# Changing a minibinder against a bacterial thioesterase domain-containing protein

The target was a bacterial thioesterase domain-containing protein.

Target sequence: MDEFPENAVEMINELLGGFNKSMGLHFVKAAPNEFIAEIEINERHLQPYGIVHGGVYSGMIETLCSTGAALNVFSEGKSAVGLENTTSFLRAVRSGTLRCTARPVLTGRRSHVWEAQVTDDRDRLVATGRVRLMVLEPGSEADGITVELNRNSER

Starting minibinder: GKELSKEELIKKMKKIFDEIMKKYIKALKEAKENGEKSFEEIYEKYKKEIEEKAEEFIEKNPDGKELLDEMAEEFLAMMRFFMNLAQQ

In silico complex, binder last:
């Protein structure tokens, strides 16, 4: 069985906004156990020394892991929110296309861990990371700021 | 009346659900662009369309009820994800 609608990737890309749209992030695969997205590098991504800013890698990794976790829990009416993003920068990149691939590591009832790898045009590993996420119940009675942030999910 | 094969039923219903999904995504995008907070109302409107179409097909193809209910549930779950995505 195909687990997502045939045009799920198109729909995800249509609804991207904010920071992700500003980065030029573009999903190319969406499956329960694997998400892939790309960025075409241009001047907006470069730090003053002319290499890709570390925030681009962290941003790609955060978005793919968060989207992956959210898509894996929404059928139960649940959501996911990021708690921690650890990203390692392995190789300087100046131009071309960045490809980020994210996969689940642990999909627990209360938390997820996802990992991601970023490669360049020559399939060289340029960054890696992990994101830990909290799984939230729909309409839960938690007093935490996390529940309030979900209710104001416009952020 | 004639009943469709399971393969024909899946294909027809998927086509209809995909069209509803496209309209739904367009509505979410417009609401987001206009700063509206009507995302839940949009979800409920299109959920009703999915449910109504599933009921129409089940009436004509009763042996397919379990399959059609499963397809509808999958589409509604994806609609909820896109509603949440649009709110971010």
């Amino acid at each position: 069985m195909d687990e997502f609608p045939e045009n799920a990737v198109e729909m995800i890309n249509e609804l991207l906004g904010g920071f992700n749209k500003s980065m030029g992030l573009h999903f190319v695969k969406a499956a329960p156990n694997e998400f892939i997205a790309e960025i075409e590098i241009n001047e907006r991504h470069l730090q003053p020394y002319g290499i890709v800013h570390g925030g681009v890698y962290s941003g790609m990794i955060e978005t793919l892991c968060s989207t992956g976790a959210a898509l894996n829990v929404f059928s139960e009416g649940k959501s996911a929110v990021g708690l921690e993003n650890t990203t390692s920068f392995l190789r300087a990149v100046r131009s071309g296309t960045l490809r980020c691939t994210a996969r689940p590591v642990l999909t627990g009832r209360r938390s997820h861990v996802w990992e991601a790898q970023v490669t360049d045009d020559r399939d060289r590993l340029v960054a890696t990371g992990r994101v830990r996420l909290m799984v939230l119940e729909p309409g839960s009675e938690a007093d935490g700021i996390t529940v309030e942030l979900n209710r104001n999910s416009e952020r | 009346g004639k009943e469709l094969s399971k393969e024909e039923l899946i294909k027809k219903m998927k086509k209809i659900f995909d069209e509803i999904m496209k309209k739904y995504i367009k509505a979410l995008k417009e609401a987001k662009e206009n700063g509206e907070k009507s995302f839940e109302e949009i979800y409920e409107k299109y959920k009703k369309e999915i449910e109504e179409k599933a009921e129409e097909f089940i009436e004509k193809n009763p042996d397919g009820k379990e399959l059609l209910d499963e397809m509808a549930e999958e589409f509604l779950a994806m609609m909820r994800f896109f509603m949440n995505l649009a709110q971010q």

All structures and outcomes described here were computed, and no affinity was measured.

## Helix 1 opposite target M11

The first candidate carried I25→V in the binder's helix 1, where isoleucine had rested against target M11, E14 and L15. As far as predicted binding went, the change was beneficial. Valine kept M11 and L15 but no longer reached E14, while binder L85 gained target I12. A shorter hydrophobic side chain may have let the helices settle closer. This candidate became the parent sequence.

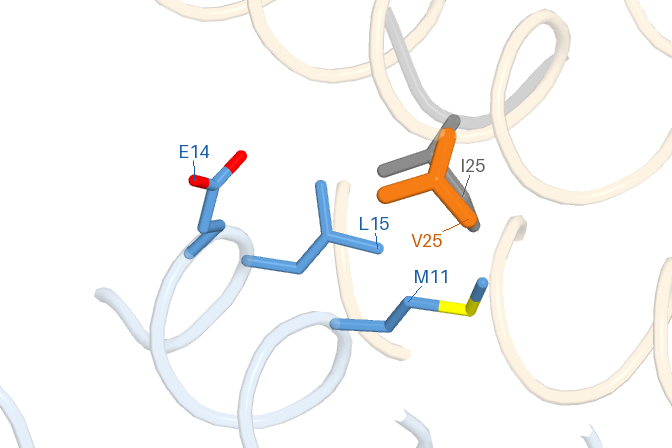
I25→V near target M11, E14 and L15, with the old side chain gray, the new one orange and target residues blue. The close-ups each come from a single predicted structure, whose polar contacts are dashed; the text goes by what most predictions agree on, which may be fewer bonds.

V25→M replaced the valine lying against target M11 and L15. For this binder, the change hindered predicted binding. No reliable pose emerged, though a long methionine plausibly needed more room than the site offered. Valine stayed.

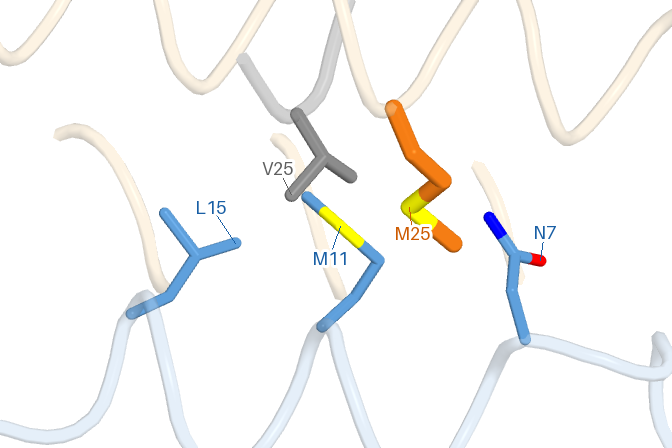
V25→M with target N7, M11 and L15.

## Around target P5 and F74

In D18→H/M78→R, the helix 1 aspartate had touched target P5, close to the like charge of E6, and the helix 3 methionine had nestled among target F4, P5 and L71. With both introduced, the complex was predicted to be weaker, and its arrangement was uncertain. Burying arginine's charge among nonpolar residues could have been costly, but neither change was tested alone. Both were dropped.

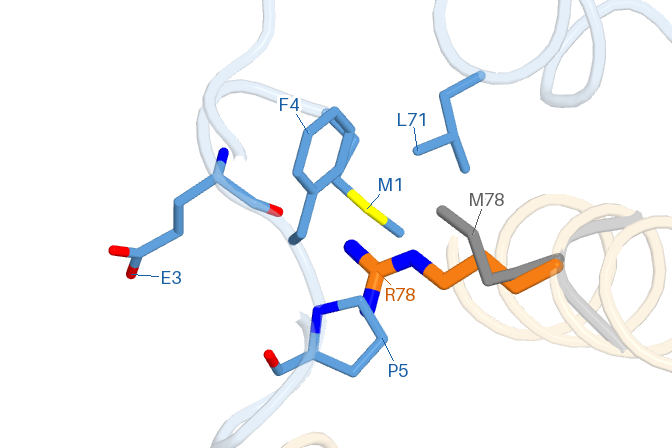
M78→R laid onto the earlier design's pose, with target M1, E3, F4, P5 and L71.

F81→L removed a helix 3 ring that sat against target T67, L71 and F74. The binder was expected to bind far less tightly, and the change was discarded. The candidate could not be placed with confidence. Leucine is also hydrophobic, so the ring's size and flat shape probably mattered.

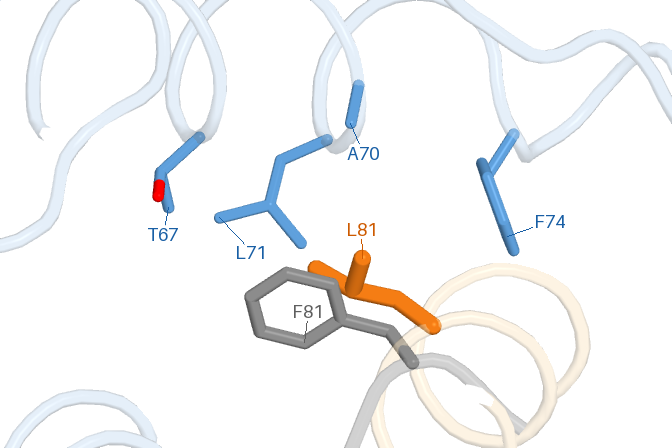
F81→L with target T67, A70, L71 and F74.

R80→A shortened a helix 3 arginine that only grazed target F74. In terms of predicted binding, this was essentially neutral. Alanine grazed the same residue, suggesting that the long, charged side chain contributed little. The parent sequence kept arginine.

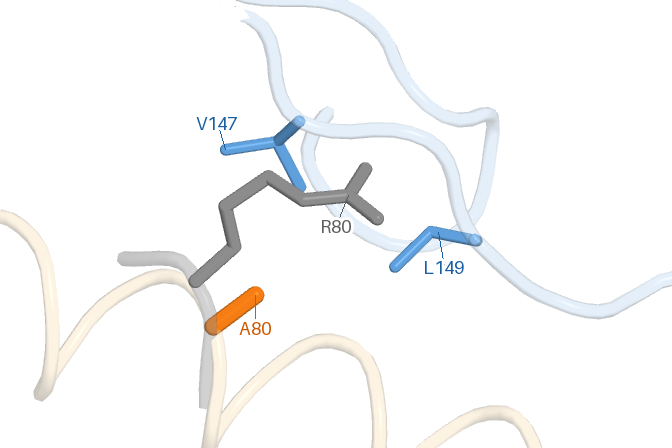
R80→A with target V147 and L149.

F81→V returned to the ring facing target T67, L71 and F74. The change hindered binding in the prediction and was not kept. Again there was no dependable pose. Valine is small and favors helices less than leucine, but their shared lack of an aromatic ring was the simplest explanation.

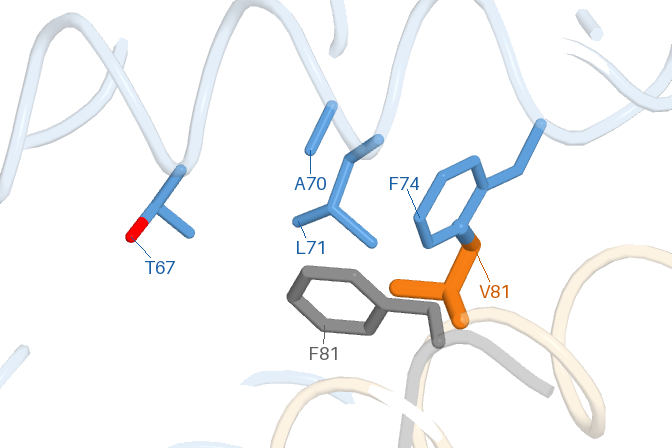
F81→V with target T67, A70, L71 and F74.

M21→F changed a helix 1 methionine that lay against target P5 and M11. When it was introduced, the modelled complex was weaker. Its geometry was unresolved, but a rigid ring may have fitted poorly where a flexible chain could adapt. Methionine remained.

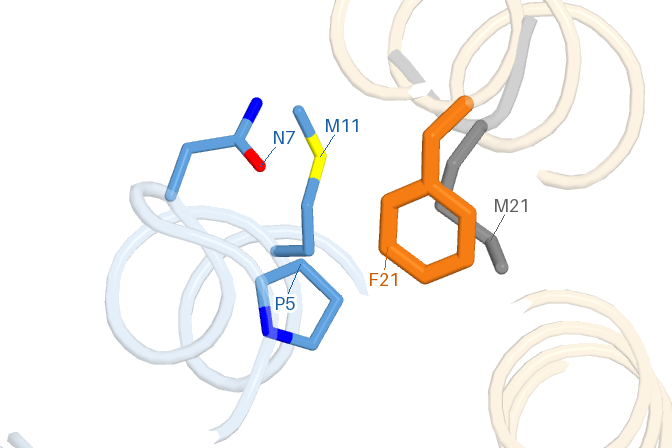
M21→F with target P5, N7 and M11.

E74→K/A77→G altered helix 3, where the glutamate had touched target M1 and the alanine had met target F74 and S75. With these changes, the binder was expected to bind more tightly. Lysine lay along M1 and S75 and hydrogen-bonded to the M1 backbone. Glycine only brushed alanine's former partners, and binder M78 lost target L71. A positive charge may have suited the target's acidic N-terminus, although the two effects could not be separated. Both entered the parent sequence.

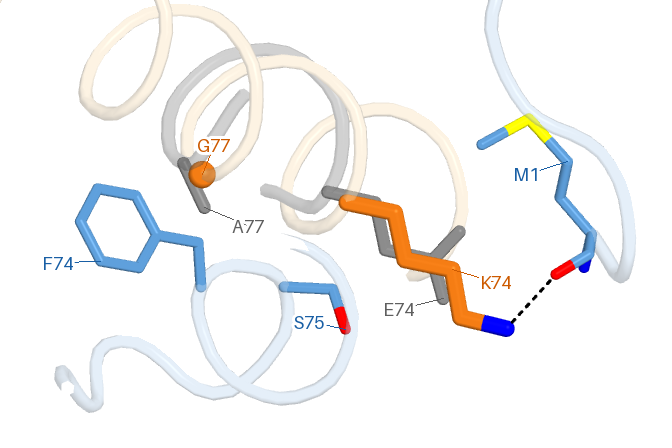
E74→K/A77→G with target M1, F74 and S75.

## The margins of the interface

Q88→R changed the binder's C-terminal residue, which had skimmed target G17, G18 and N20. For predicted binding, it was detrimental. Arginine still skimmed the glycines but not N20, a difference too faint to explain the result. Glutamine was retained.

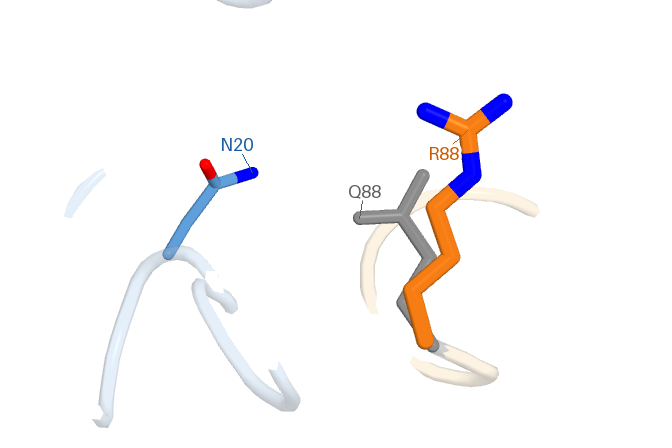
Q88→R with target N20.

F75→Y added a hydroxyl to a helix 3 ring that leaned on target M1 and P5. For this binder, the change helped predicted binding and was carried forward. Tyrosine made only glancing contact with P5, so the contacts did not account for the gain.

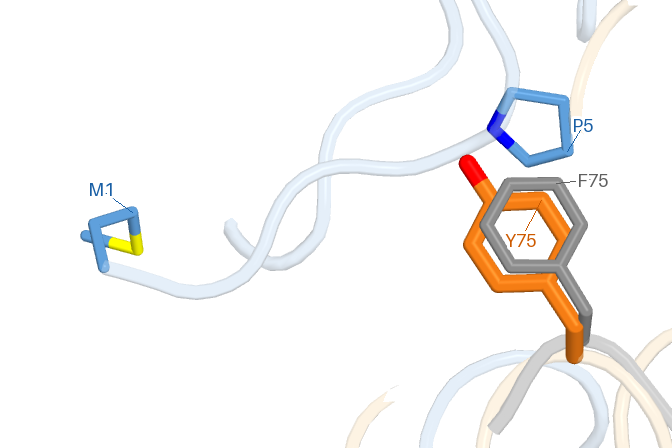
F75→Y with target M1 and P5.

## The target helix bearing M11 and L15

V25→A trimmed the binder valine that touched target M11 and L15. With it introduced, the computed complex was tighter. Alanine reached only M11, but contacts appeared elsewhere: binder M21 formed a backbone hydrogen bond to target N7, binder Y24 met target M11, and binder Y75 settled onto target P5. As with I25→V, removing bulk seemed to let neighboring residues approach. Alanine joined the parent sequence.

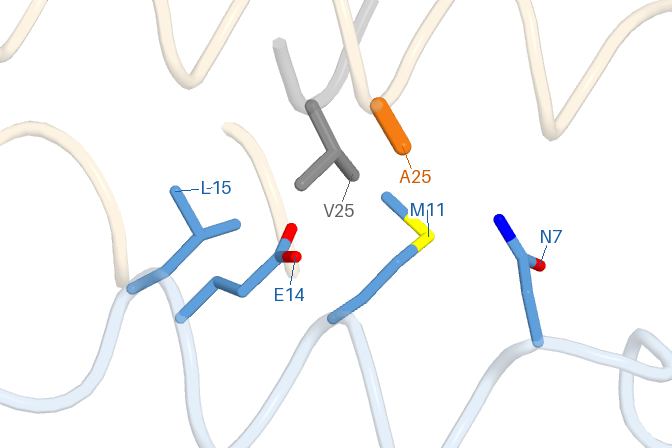
V25→A with target N7, M11, E14 and L15.

K32→Q replaced a helix 1 lysine that hydrogen-bonded to the backbone of target L15. The binder was expected to bind about as tightly. Glutamine preserved the bond and also lay against L15, so a hydrogen-bond donor apparently sufficed without the charge. The parent sequence kept lysine.

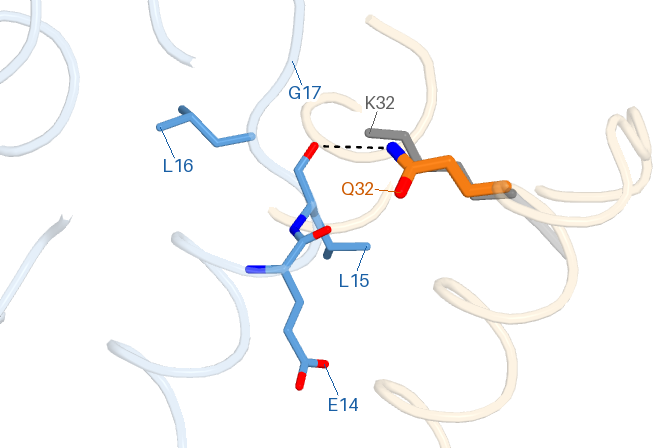
K32→Q with target E14, L15, L16 and G17.

A25→I/Y75→H changed the alanine beside target M11 and the tyrosine on target P5. As far as predicted binding went, the pair was highly detrimental and was rejected. Isoleucine reached M11 and L15, while histidine made no lasting contact. Binder K14 lost its hydrogen bond to the target F4 backbone, and binder D18 lost both target P5 and its bond to the E6 backbone. Restored bulk may have pushed helix 1 away from this loop, consistent with earlier results at position 25, but histidine could also have contributed.

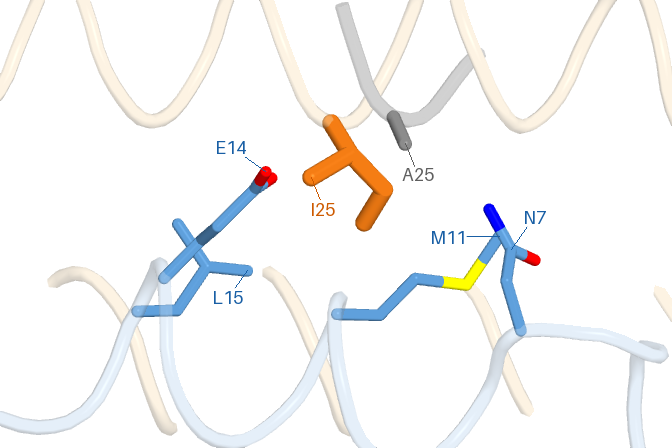
A25→I with target N7, M11, E14 and L15.

F81→M/L85→K replaced the ring against target A70, L71 and F74 and the helix 3 leucine against target L15. Together they greatly hindered predicted binding. Methionine kept L71 and F74 but missed A70, and lysine still touched L15. Although binder K22 gained target N7, binder L28 and A86 lost L15, and binder K32 lost its hydrogen bond there. Either the missing ring or the charge beside a hydrophobic patch could have been responsible. Neither change was kept.

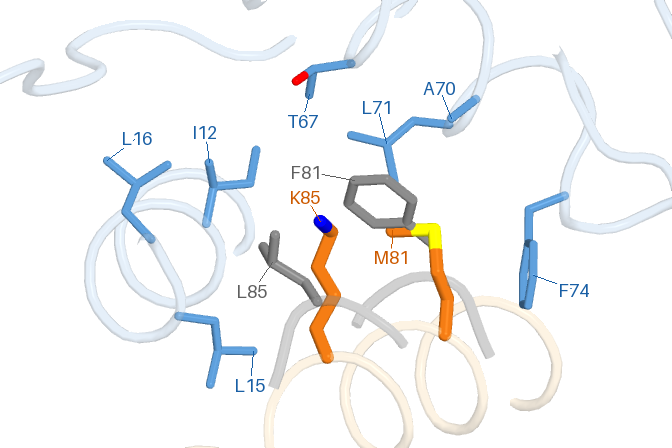
F81→M/L85→K with target I12, L15, L16, T67, A70, L71 and F74.

A86→M enlarged a helix 3 alanine that touched target L15. When it was introduced, the complex was predicted to be much weaker. Methionine still met L15, but binder K32 lost its bond to that residue's backbone, and binder F82 lost target A8 and L71. The longer side chain probably wedged the surfaces apart. Alanine stayed.

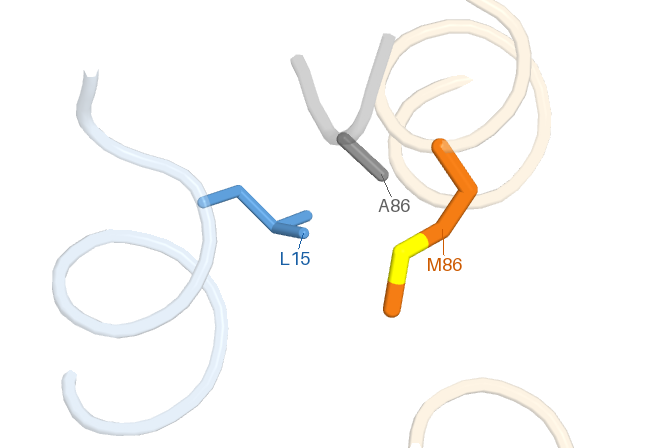
A86→M with target L15.

## Around target S75 and N7

In E73→F/M78→Y, both on helix 3, the glutamate had scarcely reached target S75, and the methionine had sat among target F4, P5 and L71. With the pair, the binder was expected to bind more tightly. Phenylalanine lay across target E76 and G77, while tyrosine kept methionine's partners and added S75. The rings likely covered more of the target surface, though neither could be credited alone. Both passed into the parent sequence.

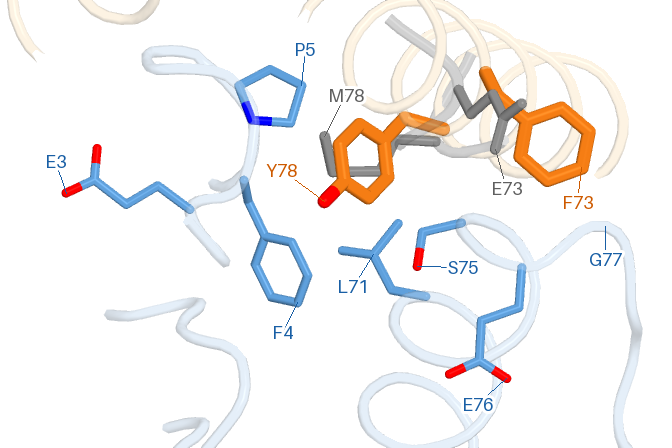
E73→F/M78→Y with target E3, F4, P5, L71, S75, E76 and G77.

K22→Y/R80→A replaced a helix 1 lysine that touched target N7 and formed a salt bridge with target E6, along with the arginine now resting on target F74. For predicted binding, the combination was about neutral. Tyrosine kept N7 without the salt bridge, and alanine kept F74. Since R80→A alone had made little difference earlier, the bridge was probably dispensable or offset by the ring. The parent sequence was unchanged.

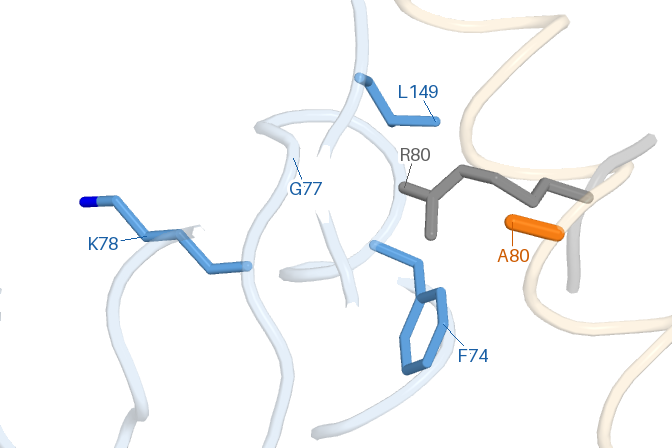
R80→A with target F74, G77, K78 and L149.

## What this target wants from a binder

The best design carried I25→A/E73→F/E74→K/F75→Y/A77→G/M78→Y. It was predicted to bind far better than the starting minibinder, with a confidently modelled interface.

Final sequence: GKELSKEELIKKMKKIFDEIMKKYAKALKEAKENGEKSFEEIYEKYKKEIEEKAEEFIEKNPDGKELLDEMAFKYLGYMRFFMNLAQQ

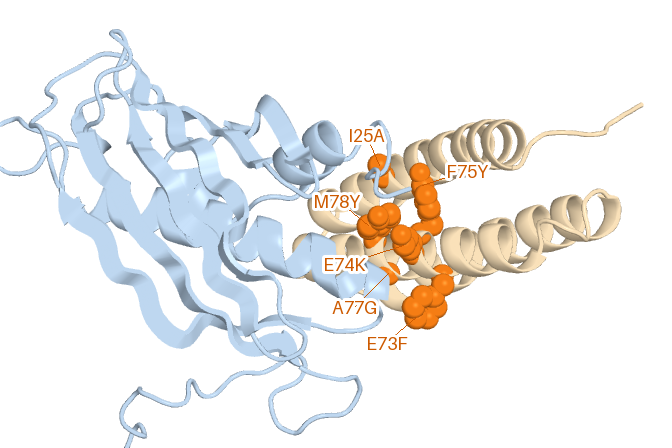
The final complex, with the target pale blue, the binder pale orange and side chains that differ from the start as orange spheres.

The predictions favored a hydrophobic center on binder helix 3. F81 covered target A70, L71 and F74, and every candidate lacking that ring fared worse. Binder F82 spanned target A8, M11, I12, L15 and L71, while binder L85 met target I12, L15 and L16, although neither position was varied alone. Close to target M11 and L15, the predictions favored small side chains, with alanine at binder positions 25 and 86. At position 21, flexible methionine did better than phenylalanine.

Around that center, they favored tyrosine at binder position 75, beside target P5. They also favored the aromatic pair F73 and Y78, and K74 together with G77, with the lysine ending in a salt bridge to target D2. Binder K14, D18 and K32 hydrogen-bonded to the target backbone, and glutamine served about as well at position 32. Positions 22 and 80 tolerated the changes tried.

The predictions argued against added bulk at binder positions 25 and 86, loss of the ring at 81, and arginine at 88. Less certainly, because those changes came in pairs, they also disfavored positive charges at the hydrophobic positions 78 and 85.